# Mutating an antibody Fv against DsrB

How do you grip a surface that mixes exposed aromatic and aliphatic side chains with acidic ones? Burying the greasy groups pays, but covering a carboxylate or a strand edge without offering a polar partner costs energy. That was the problem posed by this site on DsrB from Rouxiella badensis.

Target: MGQIMKVNDLVTVKTDGGVRREGTVLEVETFYEGVMYLVALEDYPAGIWFFNESQSKDGTFVEPRDA

Starting Fv: VH: EVQLQQSGAELVKPGASVKLSCKASGYTNKNYAFYWVKQRPGQGPEWIGEIVPIVGKTKFNEKFKSKATLTVDKSSSTAYIQLSSLTSEDSAVYYCSSGDINGPLAGILIYWGQGTTLTVSS VL: DVVMTQTPKFLLVSAGDRVTITCKASQSINNYLAWYQQKPGQSPKLLIYYASTRHTGVPDRFTGSGYGTDFTFTISAVQAEDLAVYFCQQDYTLPLTFGGGTKLEIK

Computed backbone of the complex, before any changes:
């Protein structure tokens, strides 16, 4: 069951090169096609947008992190 | 090639409102933001805020939150800034800028419009 | 807000001179710093991002360095067409903030 993460959730994000980085959700926007997240990274608090597409076969960009 | 075209110069009276536009062309995807920047002679530029068309979300410099309203027309890739209750302190060149919202260049103001001169004069 | 303190405010130099401009941030911004050139009557042009990465098409004589709070921008051999105002800008955190600018004039 894929959950929609919410503001202030701790997550990991899929970056280029395959290594997932830790972050915090700043904003959530839900579309028909999926969910976009603005995620603050430790070294970049302004945040970067990531898109979890509903129909993606490549896995999800934003996933929950164990607290 | 991405280009930003801004609306023409404005001469307005104190207390009025004005709406300036910025049209983007050349983007091949929807993953970009518009930024607005105020520049007065002899002063450093000031970031007013941003709008991300695909998500419809805005962020503001607190200094401008009551002065400026940012909107976008996604179908025409045109961003707007409305400035209200104008005073002489609002006389400036207003630039739009644009860049990516994702990937390694996220947050960088890459493309700039030509600027719109606003003169508030009694 | 992160305050960007840019020095000097004005430079008058000869062609071929080396120019150095500094920006100091009021808190660490890591390497999230850009440098812009604004020629008279024109809009800003991005020269450098991530403190030291030249944007496409920017000549080698323009360089940047720094990390944390102290940043430098250098023109190794100034040319007549480099007459402009130069300013830094951080995008580490909101609001985005700019330096006050350095006006460069060439004799």
């Amino acid at each position: 069951m894929g959950q929609i993460m919410k503001v202030n959730d701790l997550v990991t994000v899929k970056t280029d090169g395959g290594v997932r980085r830790e972050g915090t959700v700043l904003e959530v926007e839900t579309f028909y096609e999926g969910v976009m997240y603005l995620v603050a990274l430790e070294d970049y608090p302004a945040g970067i947008w990531f898109f979890n597409e509903s129909q993606s076969k490549d896995g999800t960009f934003v996933e929950p992190r164990d607290a | 090639e991405v280009q930003l075209q801004q609306s023409g110069a404005e001469l307005v009276k104190p207390g009025a409102s004005v709406k300036l536009s910025c049209k983007a062309s050349g983007y091949t995807n929807k993953n970009y933001a518009f930024y607005w920047v105020k520049q007065r002679p002899g002063q450093g530029p000031e970031w007013i805020g941003e709008i991300v068309p695909i998500v419809g979300k805005t962020k503001f410099n607190e200094k401008f939150k009551s002065k400026a309203t940012l909107t976008v027309d996604k179908s025409s890739s045109t961003a707007y800034i409305q400035l209200s209750s104008l005073t002489s302190e609002d006389s400036a060149v207003y630039y739009c800028s644009s860049g990516d919202i994702n990937g390694p260049l996220a947050g960088i103001l890459i493309y700039w419009g030509q600027g719109t001169t606003l003169t508030v004069s009694s | 807000d992160v305050v960007m303190t840019q020095t000097p405010k004005f430079l008058l130099v000869s062609a071929g001179d080396r120019v150095t401009i500094t920006c100091k941030a009021s808190q660490s911004i890591n390497n999230y710093l850009a440098w812009y050139q604004q020629k008279p009557g024109q809009s800003p042009k991005l020269l450098i991002y991530y403190a030291s990465t030249r944007h496409t098409g920017v000549p080698d004589r323009f360089t940047g360095s720094g990390y944390g709070t102290d940043f430098t921008f250098t023109i190794s051999a100034v040319q007549a067409e480099d007459l402009a105002v130069y300013f830094c800008q951080q995008d580490y955190t909101l609001p985005l903030t700019f330096g006050g600018g350095t006006k460069l004039e060439i004799k």

Every structure and binding verdict here came from computation, not experiment. Numbering is sequential along each chain, rather than by an antibody scheme.

In the starting model, heavy-chain I54 and V55 lay against target M36, while heavy-chain K57 and K59 paired with target glutamates. Heavy-chain I101 met target W49, and the light chain held the target's D43–A46 loop.

## Heavy-chain I54->G + light-chain D91->L

This design came out behind the start in the prediction, with no reliable pose. Glycine removed the side chain resting on target M36, and leucine could not replace the aspartate's side-chain hydrogen bond to target Y44. Either loss may have mattered.

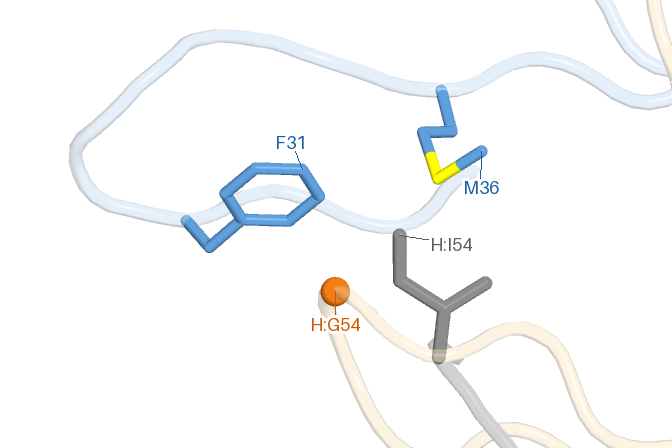
Heavy-chain I54->G near target F31 and M36, with the old side chain gray, the new one orange and target residues blue. Throughout, dashed lines are the polar contacts of just the one model drawn; the text counts only contacts that most of the models share.

## Heavy-chain I54->V + G107->F

Predicted affinity was lower than the start's, and the model could not place the Fv confidently. Valine may have fallen short of target M36, or phenylalanine may have crowded CDR-H3, where glycine had only grazed target Y44.

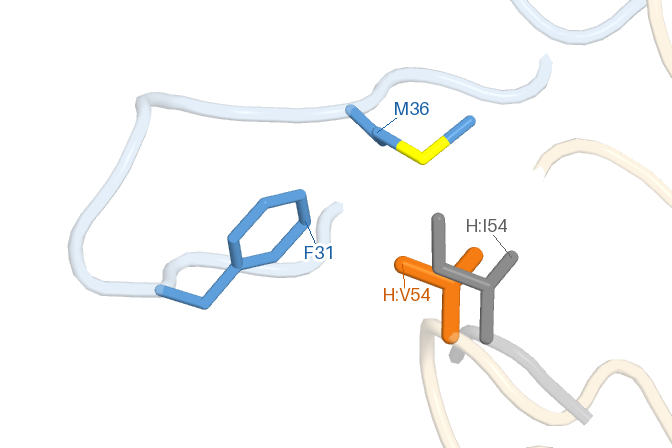
Heavy-chain I54->V beside target F31 and M36.

## Heavy-chain I101->V + N102->T + light-chain D91->A

By the model, this design was less likely to bind than the start. No dependable pose emerged. The mutations shortened the side chain against target W49, added branching next door and removed the carboxylate bonded to target Y44, so the cause was unclear.

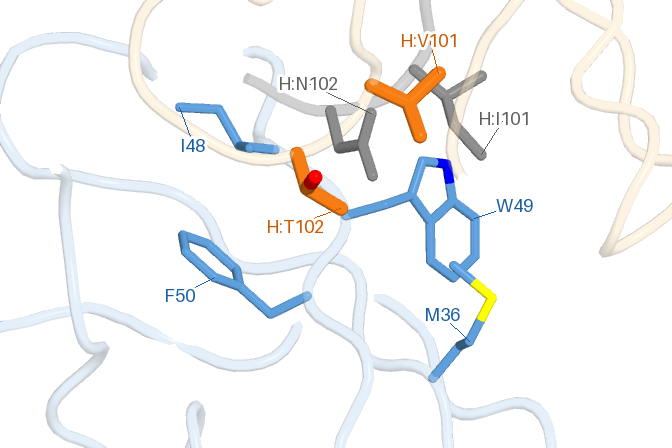
Heavy-chain I101->V + N102->T near target M36, I48, W49 and F50.

## Heavy-chain V55->I + K57->S + G107->R

The trio came out ahead in the prediction and became the best design so far. Heavy-chain I55 kept valine's contacts with target E29, F31, M36 and W49. Heavy-chain S57 gave up the salt bridges to target E27 and E29 and rested against W49.

Heavy-chain R107 reached where glycine could not, hydrogen-bonding to the backbone of target A46 and G47. Arginine's donors suit exposed carbonyls, though no single mutation could be credited.

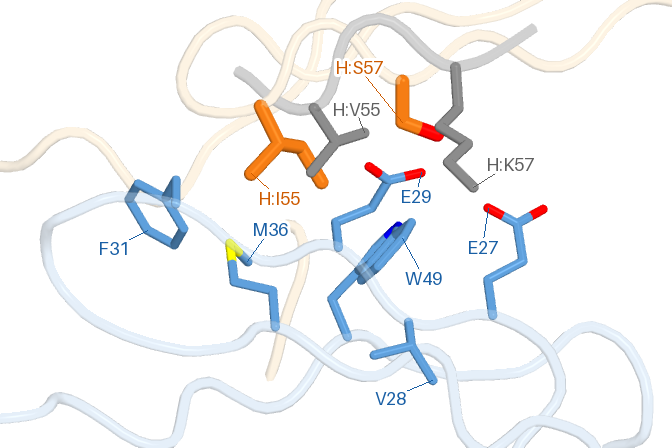
Heavy-chain V55->I + K57->S among target E27, V28, E29, F31, M36 and W49.

## Heavy-chain I54->L + I101->Q

Predicted affinity was higher again, making this the best design so far. Leucine, branching farther from the backbone, reached target F31 and F51 as well as M36. Glutamine lost isoleucine's backbone hydrogen bond to target W49 and most of its packing.

Meanwhile, heavy-chain N31 bonded to that tryptophan's backbone and met target F51, and heavy-chain K30 paired with target E53. These gains perhaps outweighed the packing lost at heavy-chain S57, A106 and R107.

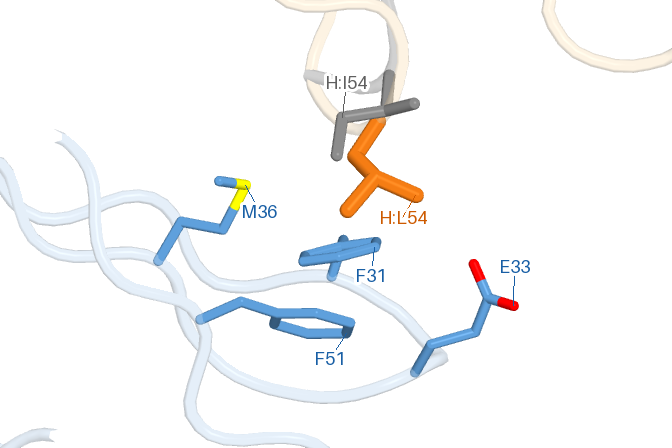
Heavy-chain I54->L with target F31, E33, M36 and F51.

## Heavy-chain L54->I + R107->Y + light-chain Y92->F

This design fell far behind the best design so far in the prediction, without a trustworthy pose. It gave up the leucine that filled the hydrophobic patch, the arginine bonded to target Y44 and G47, and the hydroxyl of a tyrosine lying on target P45.

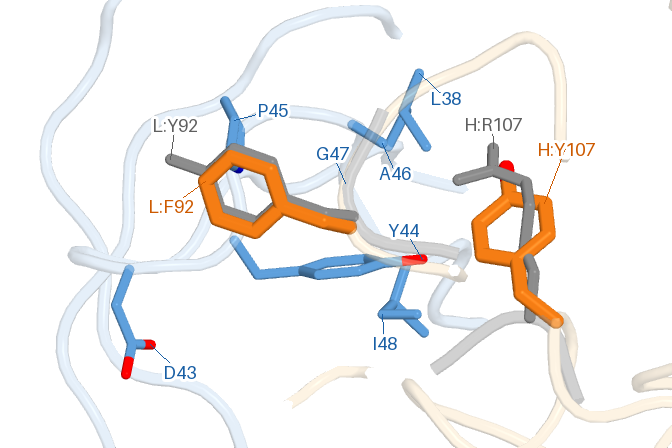
Heavy-chain R107->Y + light-chain Y92->F, overlaid on the earlier design's pose, near target L38 and D43–I48.

## Heavy-chain K59->W + R107->T

The model made binding much less likely and settled on no pose. Tryptophan could not reproduce lysine's salt bridge to target E27, and threonine was probably too short to reach the backbone of target G47.

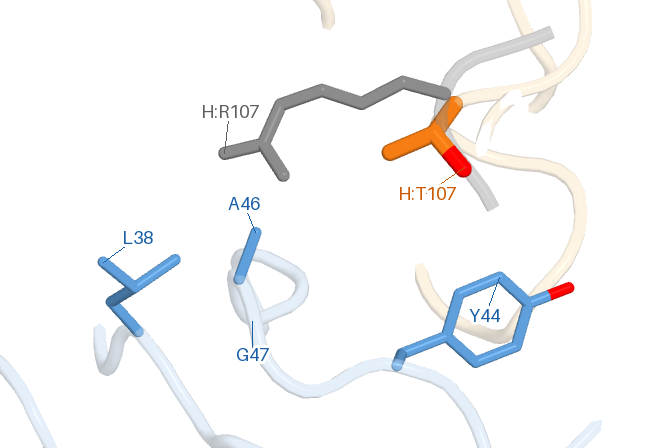
Heavy-chain R107->T near target L38, Y44, A46 and G47.

## Heavy-chain S57->T + light-chain D91->W

Predicted affinity was far lower, with the placement uncertain. The serine had only skimmed target E27 and W49. The aspartate had bonded to target Y44 through its backbone, which a bulky indole might have displaced.

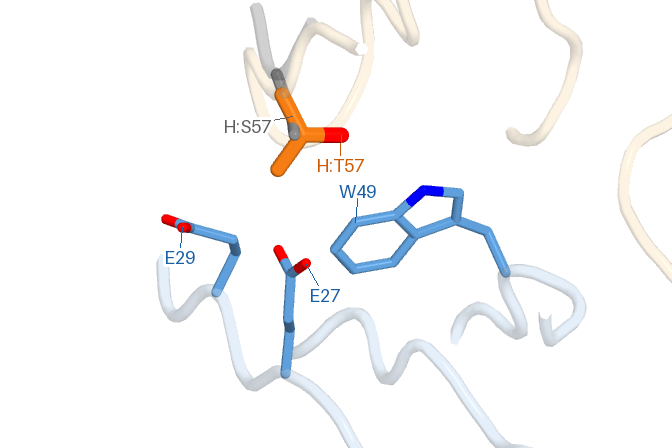
Heavy-chain S57->T, superimposed on the earlier design's pose, beside target E27, E29 and W49.

## Heavy-chain L54->F + Q101->I

This pair kept a pose but came out behind in the prediction. Phenylalanine touched target F31 and M36 but missed F51. Isoleucine recovered its backbone bond and packing with target W49, and heavy-chain S57 bonded to target E27. However, heavy-chain K30 and N31 lost their recently gained contacts, suggesting that CDR-H1 engagement was worth more.

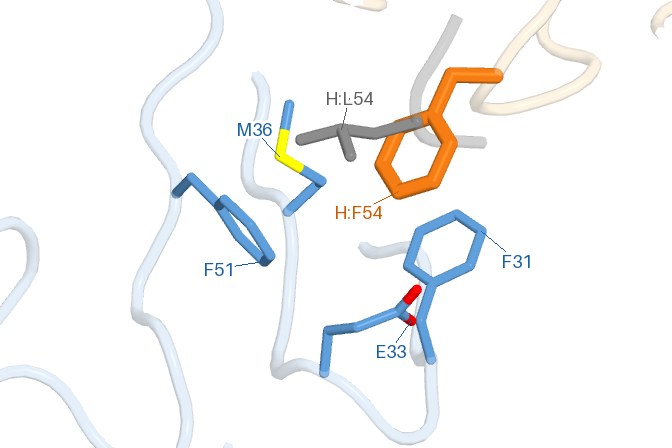
Heavy-chain L54->F against target F31, E33, M36 and F51.

## Heavy-chain N31->M + L54->I

Binding was far less likely, by the model, and no convincing pose remained. Methionine lacked the amide that had bonded to the backbone of target W49. Both replaced residues had also touched target F51, so that corner probably suffered twice.

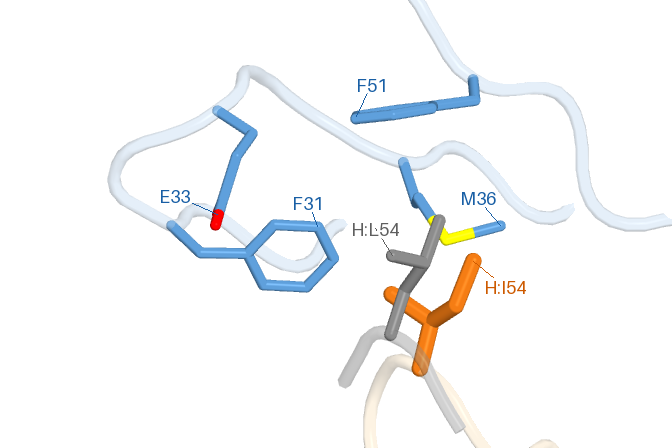
Heavy-chain L54->I near target F31, E33, M36 and F51.

## Heavy-chain E50->P + G103->D + light-chain D91->N

The prediction put this design well behind, with no credible pose. Proline may have distorted the strand leading into CDR-H2, and the new aspartate risked repulsion from target D16. Asparagine could in principle have kept the backbone bond to target Y44.

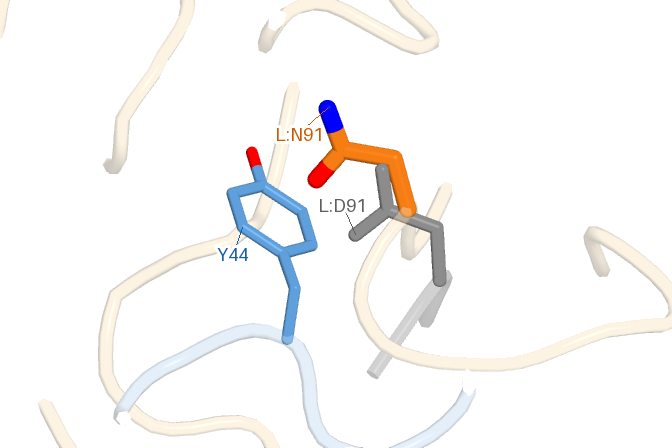
Light-chain D91->N beside target Y44.

## Light-chain D91->K + L94->I

Predicted affinity dropped sharply and the pose became unreliable. Lysine reversed the charge beside target Y44, while isoleucine replaced a leucine that had hardly met target A46. The charge reversal looked the likelier cause but was not tested alone.

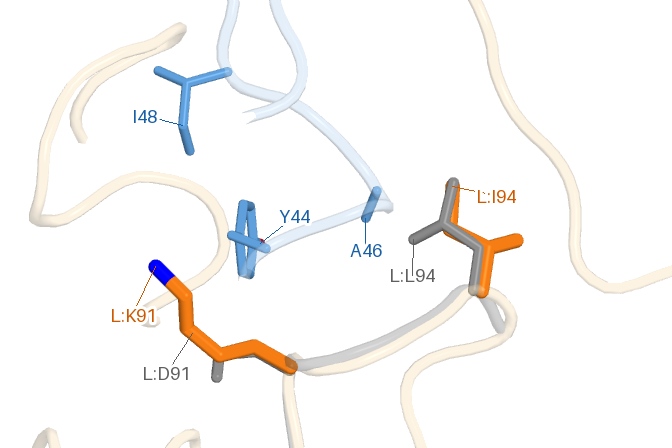
Light-chain D91->K + L94->I, placed on the earlier design's pose, near target Y44, A46 and I48.

## Heavy-chain S57->K + R107->I + light-chain Y32->L

This design was less likely to bind, by the model. Lysine restored the salt bridges to target E27 and E29. Isoleucine traded arginine's hydrogen bonds for packing against target Y44 and I48, and leucine lost tyrosine's hydrogen bond to target D43.

Heavy-chain P104 and light-chain Y50 picked up bonds to target Y44, but heavy-chain L105 left target T15, L41 and F50. The gains apparently did not cover the losses.

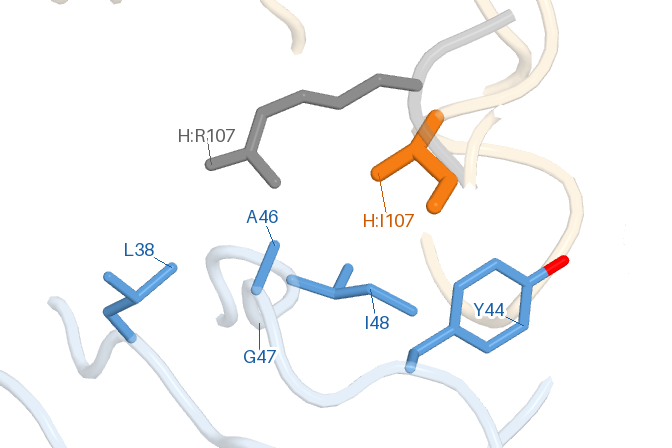
Heavy-chain R107->I among target L38, Y44, A46, G47 and I48.

## Heavy-chain I55->V + S57->K + R107->G

These reversions came out far behind in the prediction, leaving no secure pose. They trimmed the side chain against target F31, M36 and W49 and removed arginine's reach to target G47. Heavy-chain L54 and Q101 thus seemed to depend on at least one of the earlier mutations.

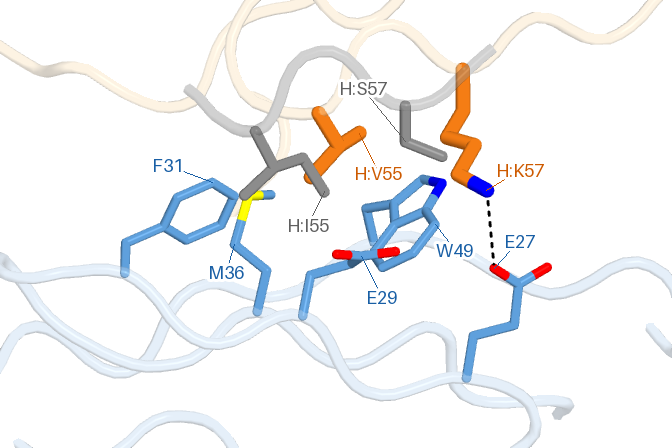
Heavy-chain I55->V + S57->K near target E27, E29, F31, M36 and W49.

## Heavy-chain G103->S + P104->M

Predicted affinity was much higher, and this became the best design so far. Serine hydrogen-bonded to target D16, which glycine had merely brushed. Proline had made no lasting contact, whereas methionine settled against target T15, L41 and I48, taking over T15 and L41 from heavy-chain L105.

Heavy-chain N102 also paired backbone to backbone with target W49, and heavy-chain Q101 packed against it. Removing proline may have let CDR-H3 reshape, but the mutations' shares could not be separated.

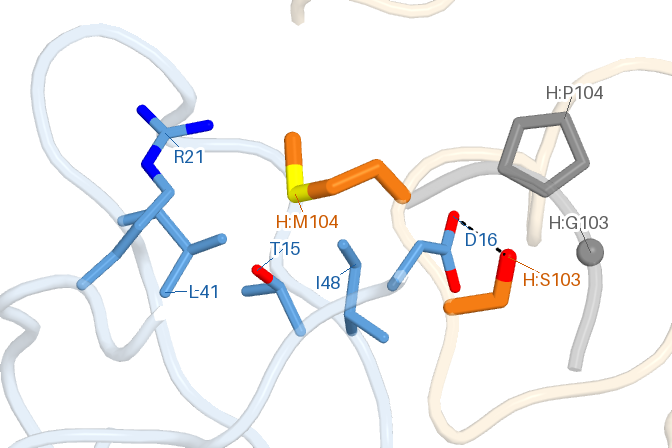
Heavy-chain G103->S + P104->M with target T15, D16, R21, L41 and I48.

## Heavy-chain N31->I + light-chain Y92->I

The pair came out behind in the prediction. Heavy-chain I31 kept none of asparagine's contacts with target M36, W49 and F51. Light-chain I92 lost the packing on target P45 and the backbone bond to A46. Heavy-chain Y32 stepped in at target I48 and W49, but heavy-chain K30, Q101 and N102 lost contacts, suggesting a wider shift.

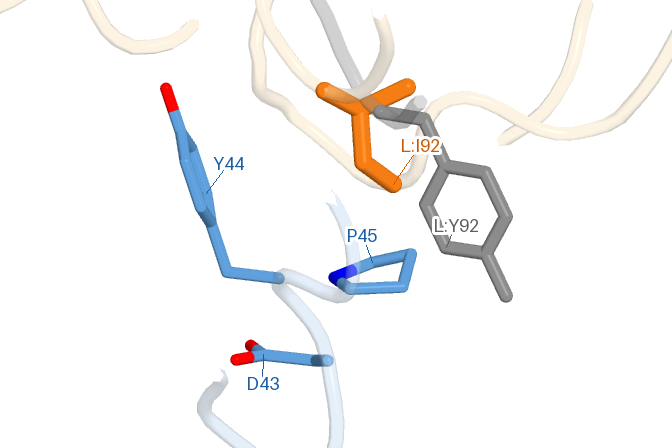
Light-chain Y92->I beside target D43, Y44 and P45.

## What this target wants

The best design overall carried heavy-chain I54->L + V55->I + K57->S + I101->Q + G103->S + P104->M + G107->R, with the light chain unchanged. Its modelled interface was confident and its predicted affinity far above the start's.

Final Fv: VH: EVQLQQSGAELVKPGASVKLSCKASGYTNKNYAFYWVKQRPGQGPEWIGEIVPLIGSTKFNEKFKSKATLTVDKSSSTAYIQLSSLTSEDSAVYYCSSGDQNSMLARILIYWGQGTTLTVSS VL: DVVMTQTPKFLLVSAGDRVTITCKASQSINNYLAWYQQKPGQSPKLLIYYASTRHTGVPDRFTGSGYGTDFTFTISAVQAEDLAVYFCQQDYTLPLTFGGGTKLEIK

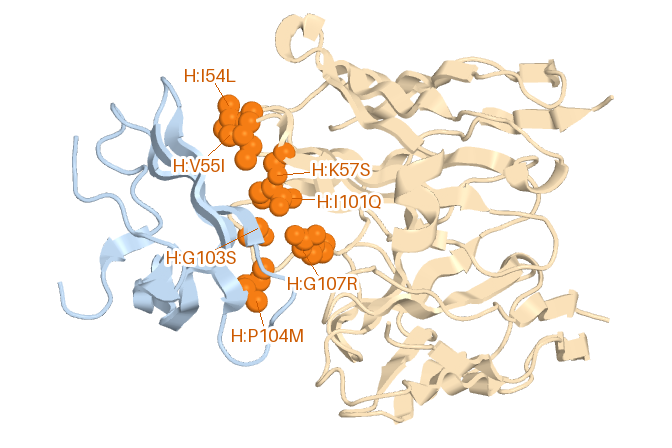
The final complex, with the target pale blue, the Fv pale orange and side chains that differ from the start as orange spheres.

The predictions favored aliphatic side chains on the hydrophobic patches: heavy-chain L54 and I55 around target F31 and M36, and flexible heavy-chain M104 against target T15, L41 and I48. They favored hydrogen-bonding partners for exposed backbone, with heavy-chain N31 and N102 at target W49 and heavy-chain R107 at target G47.

Among the acids, heavy-chain S103 offered target D16 a hydroxyl, heavy-chain K59 paired with target E27, and heavy-chain K30 and K74 paired with target E33. Light-chain N30, Y32, D91 and Y92 held the target's D43–A46 loop.

Since mutations always came in groups, the warnings are tentative. The predictions disfavored designs that replaced light-chain D91 or Y92, put hydrophobic residues in place of heavy-chain N31 or R107, swapped heavy-chain L54 for isoleucine or phenylalanine, or regained salt bridges at heavy-chain 57 while giving up R107.